The surface that this nanobody covered on SycN, a type III secretion chaperone from Pseudomonas, spanned a helix, a neighboring set of strands and the loops beside them. It mixed aromatic and aliphatic side chains with polar groups and exposed backbone. Every structure and binding effect here was predicted by a model, and none is an experimental finding.

Target sequence: MRWVDEALVQFCQSQGVSVSAPVADLIQLEFQAWTLHLERHARSLTLWVALELPWHMHYQALNRALALTYSRTGPGLPLRCGWVRDNGLLLFITLGERRVTVPVLEEARRTLSRAREAVLAP

Starting nanobody: QVQLQESGGGLVQAGGSLRLSCKASGITLESYLQTWYRQAPGKERELVALILDDGTTRTVDSVKGRFTISRDNVQNTVYLEMNNLKPEDTAVYYCNAQVMPPFRDYWGQGTQVTVSS

Computed backbone of the complex, before any changes:
């Protein structure tokens, strides 16, 4: 996926981060309050964020995340939520390789940022 | 290939009970999150209940005390036991299972529950 590499390099540069080719299968971009993960699989790219929560907040946050991912939000990127071993709540967007462009990556970042804020709101 | 098949829906009088099943093939449910959702005509899908990999369960307030989610790991099946059914419970019920990684979720085709007054 060479053109996926080019989009990833350009996207990271737009966020102030230099990466070199060949691009690693996992990229982590640290923002003030959260880390965006970009994880490559054979024909897809997943952007995801892990939500670190006190245990007593997991049920409410999981309910909000599950509800949010089936409401109509934004331009229709496929926002999902997930639960991984050890009670990890995460939000993710998986893109087929043909959709991996800088504008789509930026929209995915914005979508994940807004969704994270919505799930974590008081 | 992953398949989820719901069954157990049907027509029931208010106050009655139904047990929904979601049998999985192609994945092992015990390792993942499963959920039941429902969708009434003209409404968005809404969460009903969830079961975590460690067996912890939760139900939404509107069905608390009436619905119970469970999983049989030997049969690779998730259940929704629905008691004291009300007409507002009328909906298509869907099960969902996730696989992490590679960050996927799967839906069944749904099973209709109709509660008559």
């Amino acid at each position: 996926m060479r053109w996926v590499d080019e989009a990833l390099v350009q996207f990271c540069q737009s966020q102030g981060v230099s990466v070199s080719a060949p691009v690693a299968d996992l990229i982590q971009l640290e923002f003030q309050a959260w880390t965006l993960h970009l994880e490559r699989h054979a024909r897809s790219l997943t952007l995801w964020v892990a939500l670190e929560l006190p245990w007593h907040m997991h049920y409410q946050a999981l309910n909000r995340a599950l509800a949010l991912t089936y409401s109509r939000t934004g331009p229709g990127l496929p926002l999902r939520c997930g639960w991984v071993r050890d009670n990890g709540l995460l939000l993710f967007i998986t893109l087929g390789e043909r959709r991996v462009t800088v504008p789509v990556l930026e929209e995915a970042r914005r979508t994940l940022s807004r969704a994270r804020e919505a799930v974590l709101a008081p | 290939q992953v398949q989820l098949q719901e069954s157990g829906g049907g027509l029931v009088q208010a106050g009655g009970s139904l047990r929904l099943s979601c049998k999985a093939s192609g994945i092992t449910l015990e390792s993942y999150l499963q959920t039941w959702y429902r969708q009434a005509p003209g409404k968005e899908r809404e969460l009903v209940a969830l079961i975590l990999d460690d067996g912890t369960t939760r139900t939404v307030d509107s069905v608390k005390g009436r619905f119970t989610i469970s999983r049989d790991n030997v049969q690779n099946t998730v259940y929704l036991e629905m008691n004291n059914l009300k007409p507002e419970d009328t909906a298509v019920y869907y099960c969902n299972a996730q696989v992490m990684p590679p960050f996927r979720d799967y839906w069944g085709q749904g099973t209709q529950v109709t509660v008559s007054s």

Residues are numbered sequentially along each chain, without an antibody numbering scheme, and all substitutions were in the nanobody. Each design was built on and compared with the best so far, called the working design.

The first design, p.Pro102Thr + p.Phe103Ser, underperformed badly in silico. In CDR3, Pro102 had only grazed target His41, but Phe103 had rested against target Glu39, Thr46, Trp48, Leu90 and Phe92. No reliable pose emerged. Small, polar serine plausibly suited this largely hydrophobic patch poorly, though the substitutions were not separated.

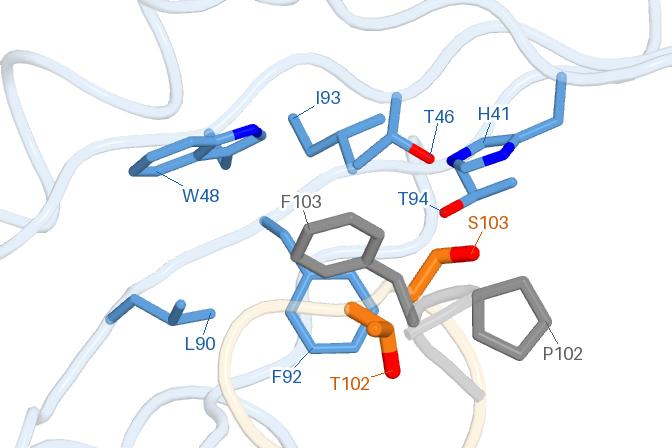
p.Phe103Ser + p.Pro102Thr overlaid on the earlier pose near target His41, Trp48 and Phe92, with old side chains gray, new ones orange and target residues blue. Throughout, dashed lines are the polar contacts of just the one model drawn; some don't hold up in repeat predictions, and the text doesn't count them.

With p.Arg58Ser, predicted affinity decreased. Arg58 in CDR2 had lain against Tyr59 on the target helix. Serine probably lacked the reach for that contact, but its placement was uncertain.

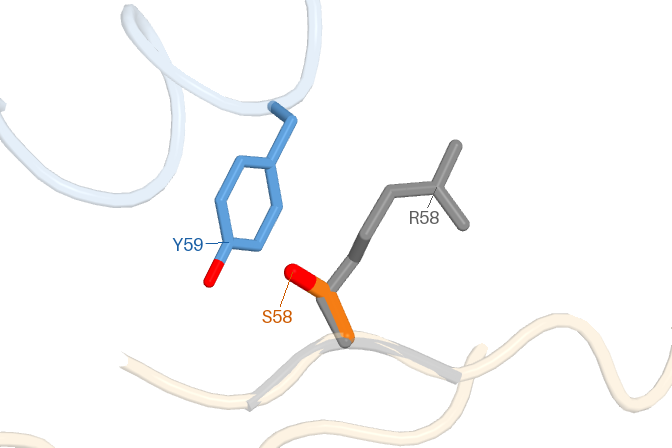
p.Arg58Ser overlaid on the earlier pose beside target Tyr59.

The combination p.Gln98Leu + p.Pro102Asn + p.Asp105Val was expected to be a much weaker binder. In CDR3, Gln98 had hydrogen-bonded to the backbone of target Cys81 and Trp83, while Asp105 had a hydrogen bond to target Tyr70 and a salt bridge to target Arg80. Neither leucine nor valine can form those side-chain bonds, but without a dependable pose no single substitution could be blamed.

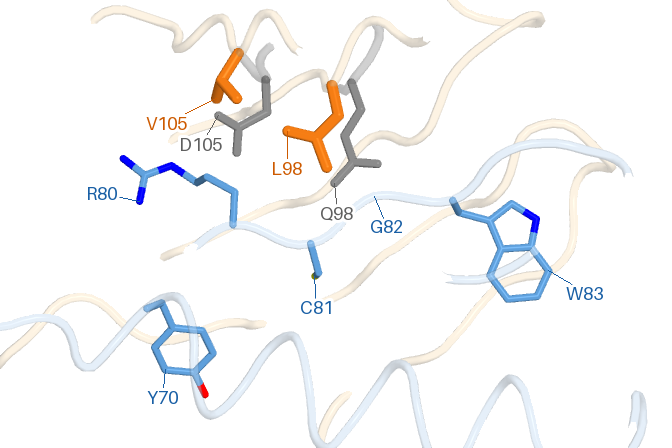
p.Gln98Leu + p.Asp105Val with target Tyr70, Arg80, Cys81 and Trp83.

Predicted affinity was essentially unchanged by p.Asp53Gln + p.Pro102Ala, so the working design stayed. Where CDR2's Asp53 had skimmed the target, the longer glutamine hydrogen-bonded to the Trp83 backbone and lay against Arg85. Ala102 made no lasting contact, and the nanobody's Thr35 left target Leu66, so gains and losses may have canceled.

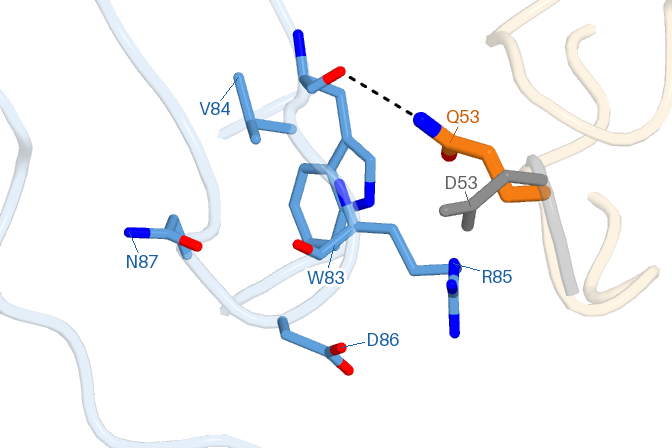
p.Asp53Gln beside target Trp83, Val84 and Arg85.

On its own, p.Phe103Leu underperformed in silico. The complex could not be placed with confidence. Leucine kept the hydrophobic character of the ring that had met target Trp48, Leu90 and Phe92, suggesting that shape mattered too.

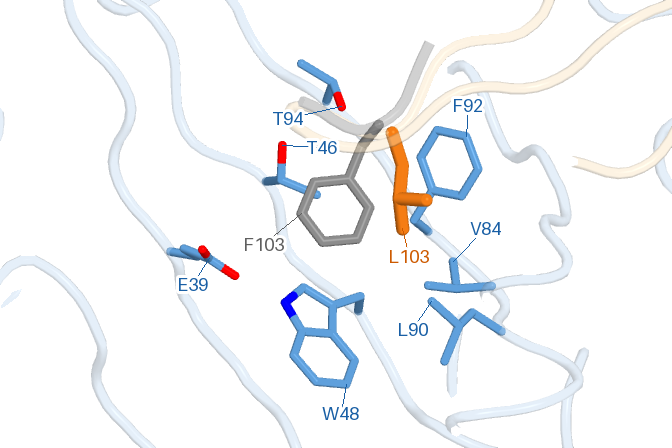
p.Phe103Leu among target Trp48, Leu90 and Phe92.

Predicted affinity fell sharply with p.Leu52Val + p.Arg58Glu + p.Phe103Arg. These shortened the CDR2 residue touching target Trp83, reversed the charge beside target Tyr59 and put a charge where phenylalanine had met the hydrophobic strand patch. Any could have contributed, and no clear pose was found.

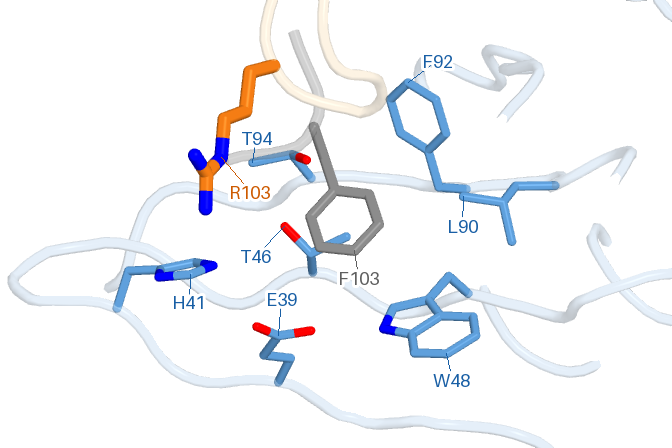
p.Phe103Arg with target Glu39, Trp48, Leu90 and Phe92.

The design carrying p.Leu33Ile + p.Leu52Ala was expected to bind more weakly. Both leucines, in CDR1 and CDR2 respectively, had leaned on target Trp83. Reshaping one and truncating the other may have loosened that fit, although the new geometry was unresolved.

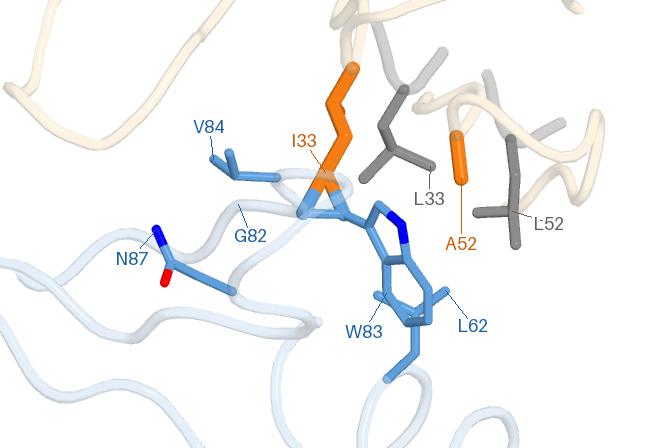
p.Leu33Ile + p.Leu52Ala near target Leu62 and Trp83.

For p.Arg58Phe + p.Gln98Asn, predicted affinity decreased. A rigid ring replaced the flexible arginine beside target Tyr59, and the shorter asparagine may have struggled to reach the target backbone as glutamine had. The pose was too uncertain to confirm either explanation.

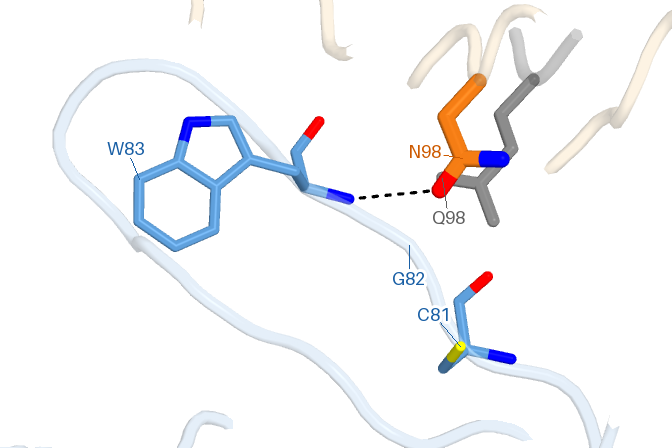
p.Gln98Asn beside target Cys81, Gly82 and Trp83.

Next, p.Leu33Met + p.Leu50Phe outperformed the working design in silico and replaced it. Flexible Met33 kept the contact with target Trp83 and added Leu62, Leu66 and Gly82. In CDR2, Phe50 extended its coverage of the target helix from Leu62 to Asn63 and Leu66, while the nanobody's Leu52 and Thr56 reached target Tyr59. Together, the new side chains seemed to fill the space along the helix better.

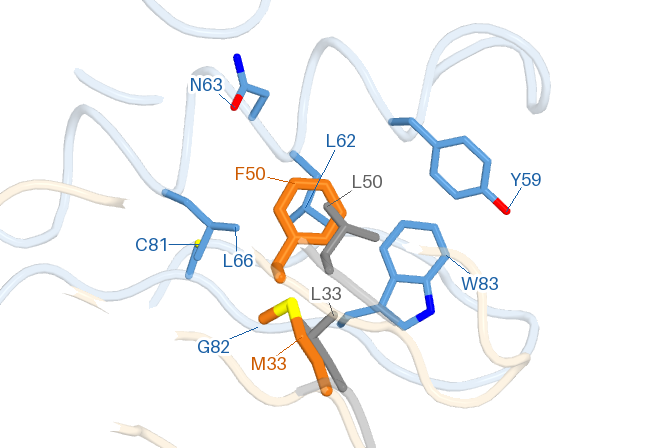
p.Leu33Met + p.Leu50Phe with target Leu62, Asn63, Leu66 and Trp83.

Predicted affinity increased again with p.Phe50Tyr, which was carried forward. The ring stayed against target Leu62 and Leu66, and its contact with target Asn63 became a hydrogen bond. The added hydroxyl likely suited this polar spot beside the leucines, even though the nanobody's Leu52 lost touch with target Leu62.

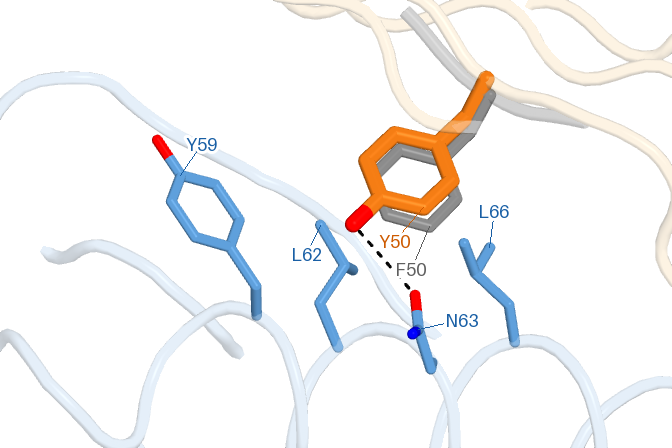
p.Phe50Tyr against target Leu62, Asn63 and Leu66.

The pair p.Leu52Tyr + p.Asp53Gln underperformed heavily in silico and left no convincing pose. Leu52 had sat against target Tyr59 and Trp83, where a larger ring may have been crowded. Gln53 had appeared earlier in a neutral design, which cast suspicion on the tyrosine without isolating it.

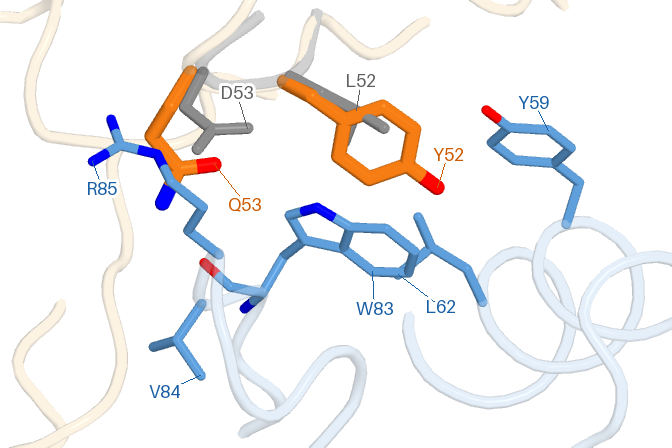
p.Leu52Tyr + p.Asp53Gln overlaid on the earlier pose near target Tyr59, Trp83 and Arg85.

A far weaker binder was also expected from p.Leu52Phe + p.Gln98Leu. Again an aromatic ring replaced the leucine beside target Tyr59 and Trp83, this time along with removal of the amide that had bonded to the target backbone. With the pose uncertain, their effects could not be disentangled.

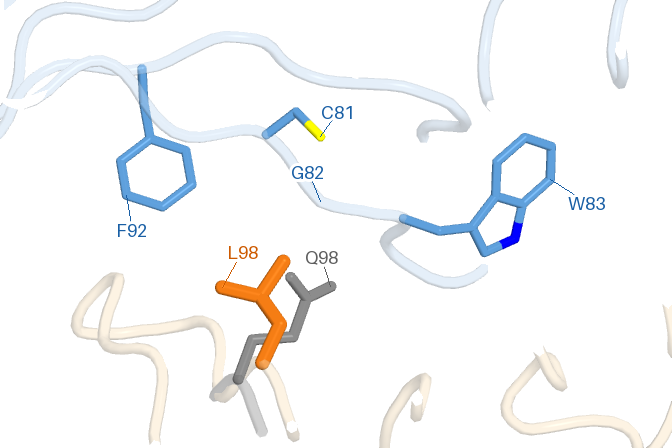
p.Gln98Leu with target Cys81, Gly82, Trp83 and Phe92.

The design with p.Arg58Val + p.Asp105Ile performed about level in silico and was not kept. Val58 gave up target Tyr59 and only brushed Asn63. Ile105 traded the salt bridge to target Arg80 for contact with target Phe92. Hydrophobic packing may have compensated, and neither original contact appeared indispensable.

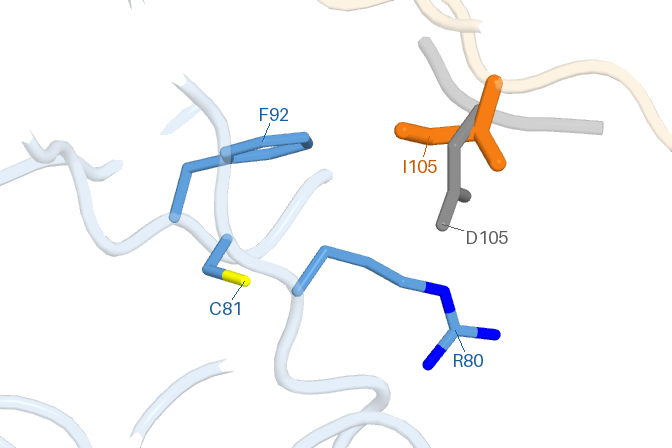
p.Asp105Ile near target Arg80 and Phe92.

Predicted affinity rose with p.Pro102Asn + p.Phe103Pro, giving a new working design. Asn102 exchanged contact with target His41 for a hydrogen bond to target Glu39, and the nanobody's Arg104 took up His41. Pro103 retained target Trp48, Leu90 and Phe92 but lost Glu39, Thr46 and a backbone hydrogen bond to Thr94. Proline may have stiffened the loop in a useful shape while preserving its hydrophobic contacts, though the credit belonged to the pair.

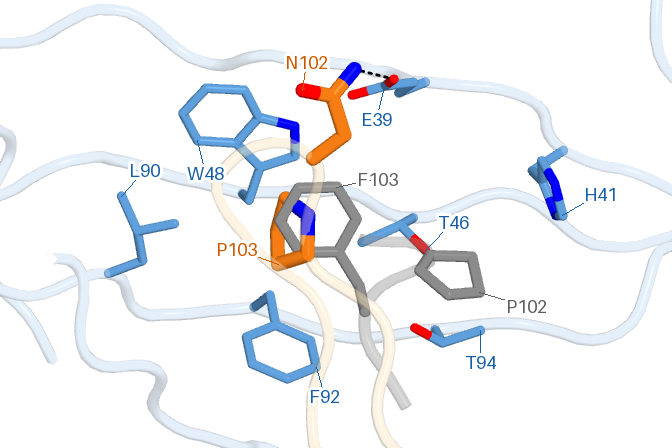
p.Phe103Pro + p.Pro102Asn with target Glu39, His41, Trp48, Leu90 and Phe92.

With p.Tyr50Leu + p.Gln98Asn, predicted affinity dropped steeply. Leu50 held only target Leu66, losing Leu62 and the hydrogen bond to Asn63. Asn98 still bonded to the backbone of target Trp83 but no longer to that of Cys81. Both smaller side chains apparently fell short of their partners.

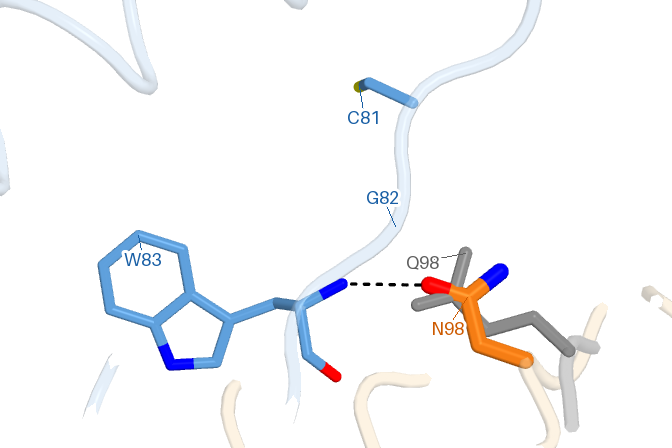
p.Gln98Asn alongside target Cys81, Gly82 and Trp83.

The substitutions p.Asp53Ser + p.Asp105Ser produced a design expected to bind far more weakly, with no trustworthy pose. Asp53 had made little contact, whereas Asp105 had paired with target Arg80 and touched target Phe92. Ser105 offered neither aspartate's charge nor isoleucine's hydrophobic bulk, making it the likelier cause.

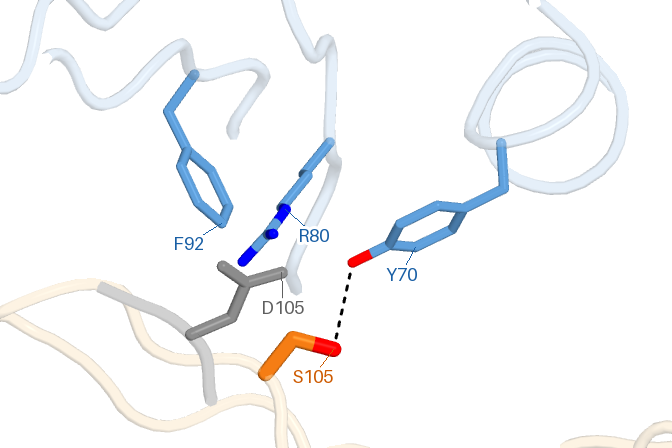
p.Asp105Ser with target Tyr70, Arg80 and Phe92.

The combination p.Glu30Gly + p.Gln98Leu + p.Asn102Pro outperformed the working design in silico and was kept. Position 30 in CDR1 had no steady contact before or after, so contacts explained nothing there. Leu98 gave up the backbone hydrogen bonds but lay against target Gly82 and Phe92. The restored Pro102 lost the hydrogen bond to target Glu39 while touching Glu39, His41 and Thr46, and the nanobody's Asp53 gained one to the backbone of target Arg85. Leu98 had appeared in much poorer designs, so its fit may have depended on the reshaped CDR3 or on the accompanying substitutions.

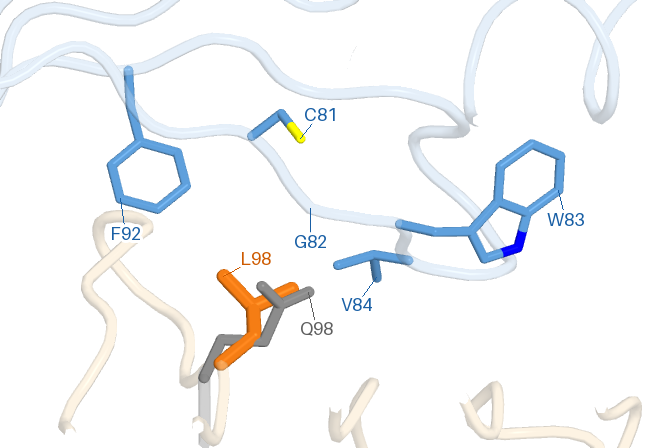
p.Gln98Leu against target Gly82, Trp83 and Phe92.

That design was the best overall, with a confidently modelled interface and a far stronger predicted affinity than the start. It carried p.Glu30Gly + p.Leu33Met + p.Leu50Tyr + p.Gln98Leu + p.Phe103Pro.

Final nanobody: QVQLQESGGGLVQAGGSLRLSCKASGITLGSYMQTWYRQAPGKERELVAYILDDGTTRTVDSVKGRFTISRDNVQNTVYLEMNNLKPEDTAVYYCNALVMPPPRDYWGQGTQVTVSS

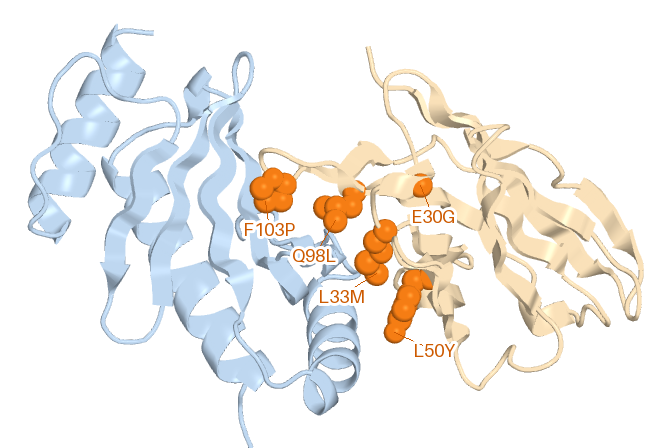
The whole final complex, with the target pale blue, the nanobody pale orange and side chains that differ from the start as orange spheres.

Along the target helix, the predictions favored flexible, hydrophobic Met33 spanning target Leu62, Leu66 and Trp83, and Tyr50 combining an aromatic face with a hydrogen bond to target Asn63. Of these, only the tyrosine's benefit was isolated. Leucine suited nanobody position 52, beside target Tyr59 and Trp83, since every design with a smaller or aromatic replacement fared worse, albeit with other changes present. At position 58, arginine was preferred to serine.

Over the target strands, the predictions favored compact, nonpolar CDR3 residues: Pro103 on target Trp48, Leu90 and Phe92, Pro102 beside it and, in that setting, Leu98 on target Gly82 and Phe92. Position 105 accommodated either an acid for target Arg80 or, in one neutral pairing, isoleucine for target Phe92. The nanobody changes to avoid, mostly judged in combinations, were serine, arginine or leucine at 103, asparagine at 98, serine at 105 and a return to leucine at 50.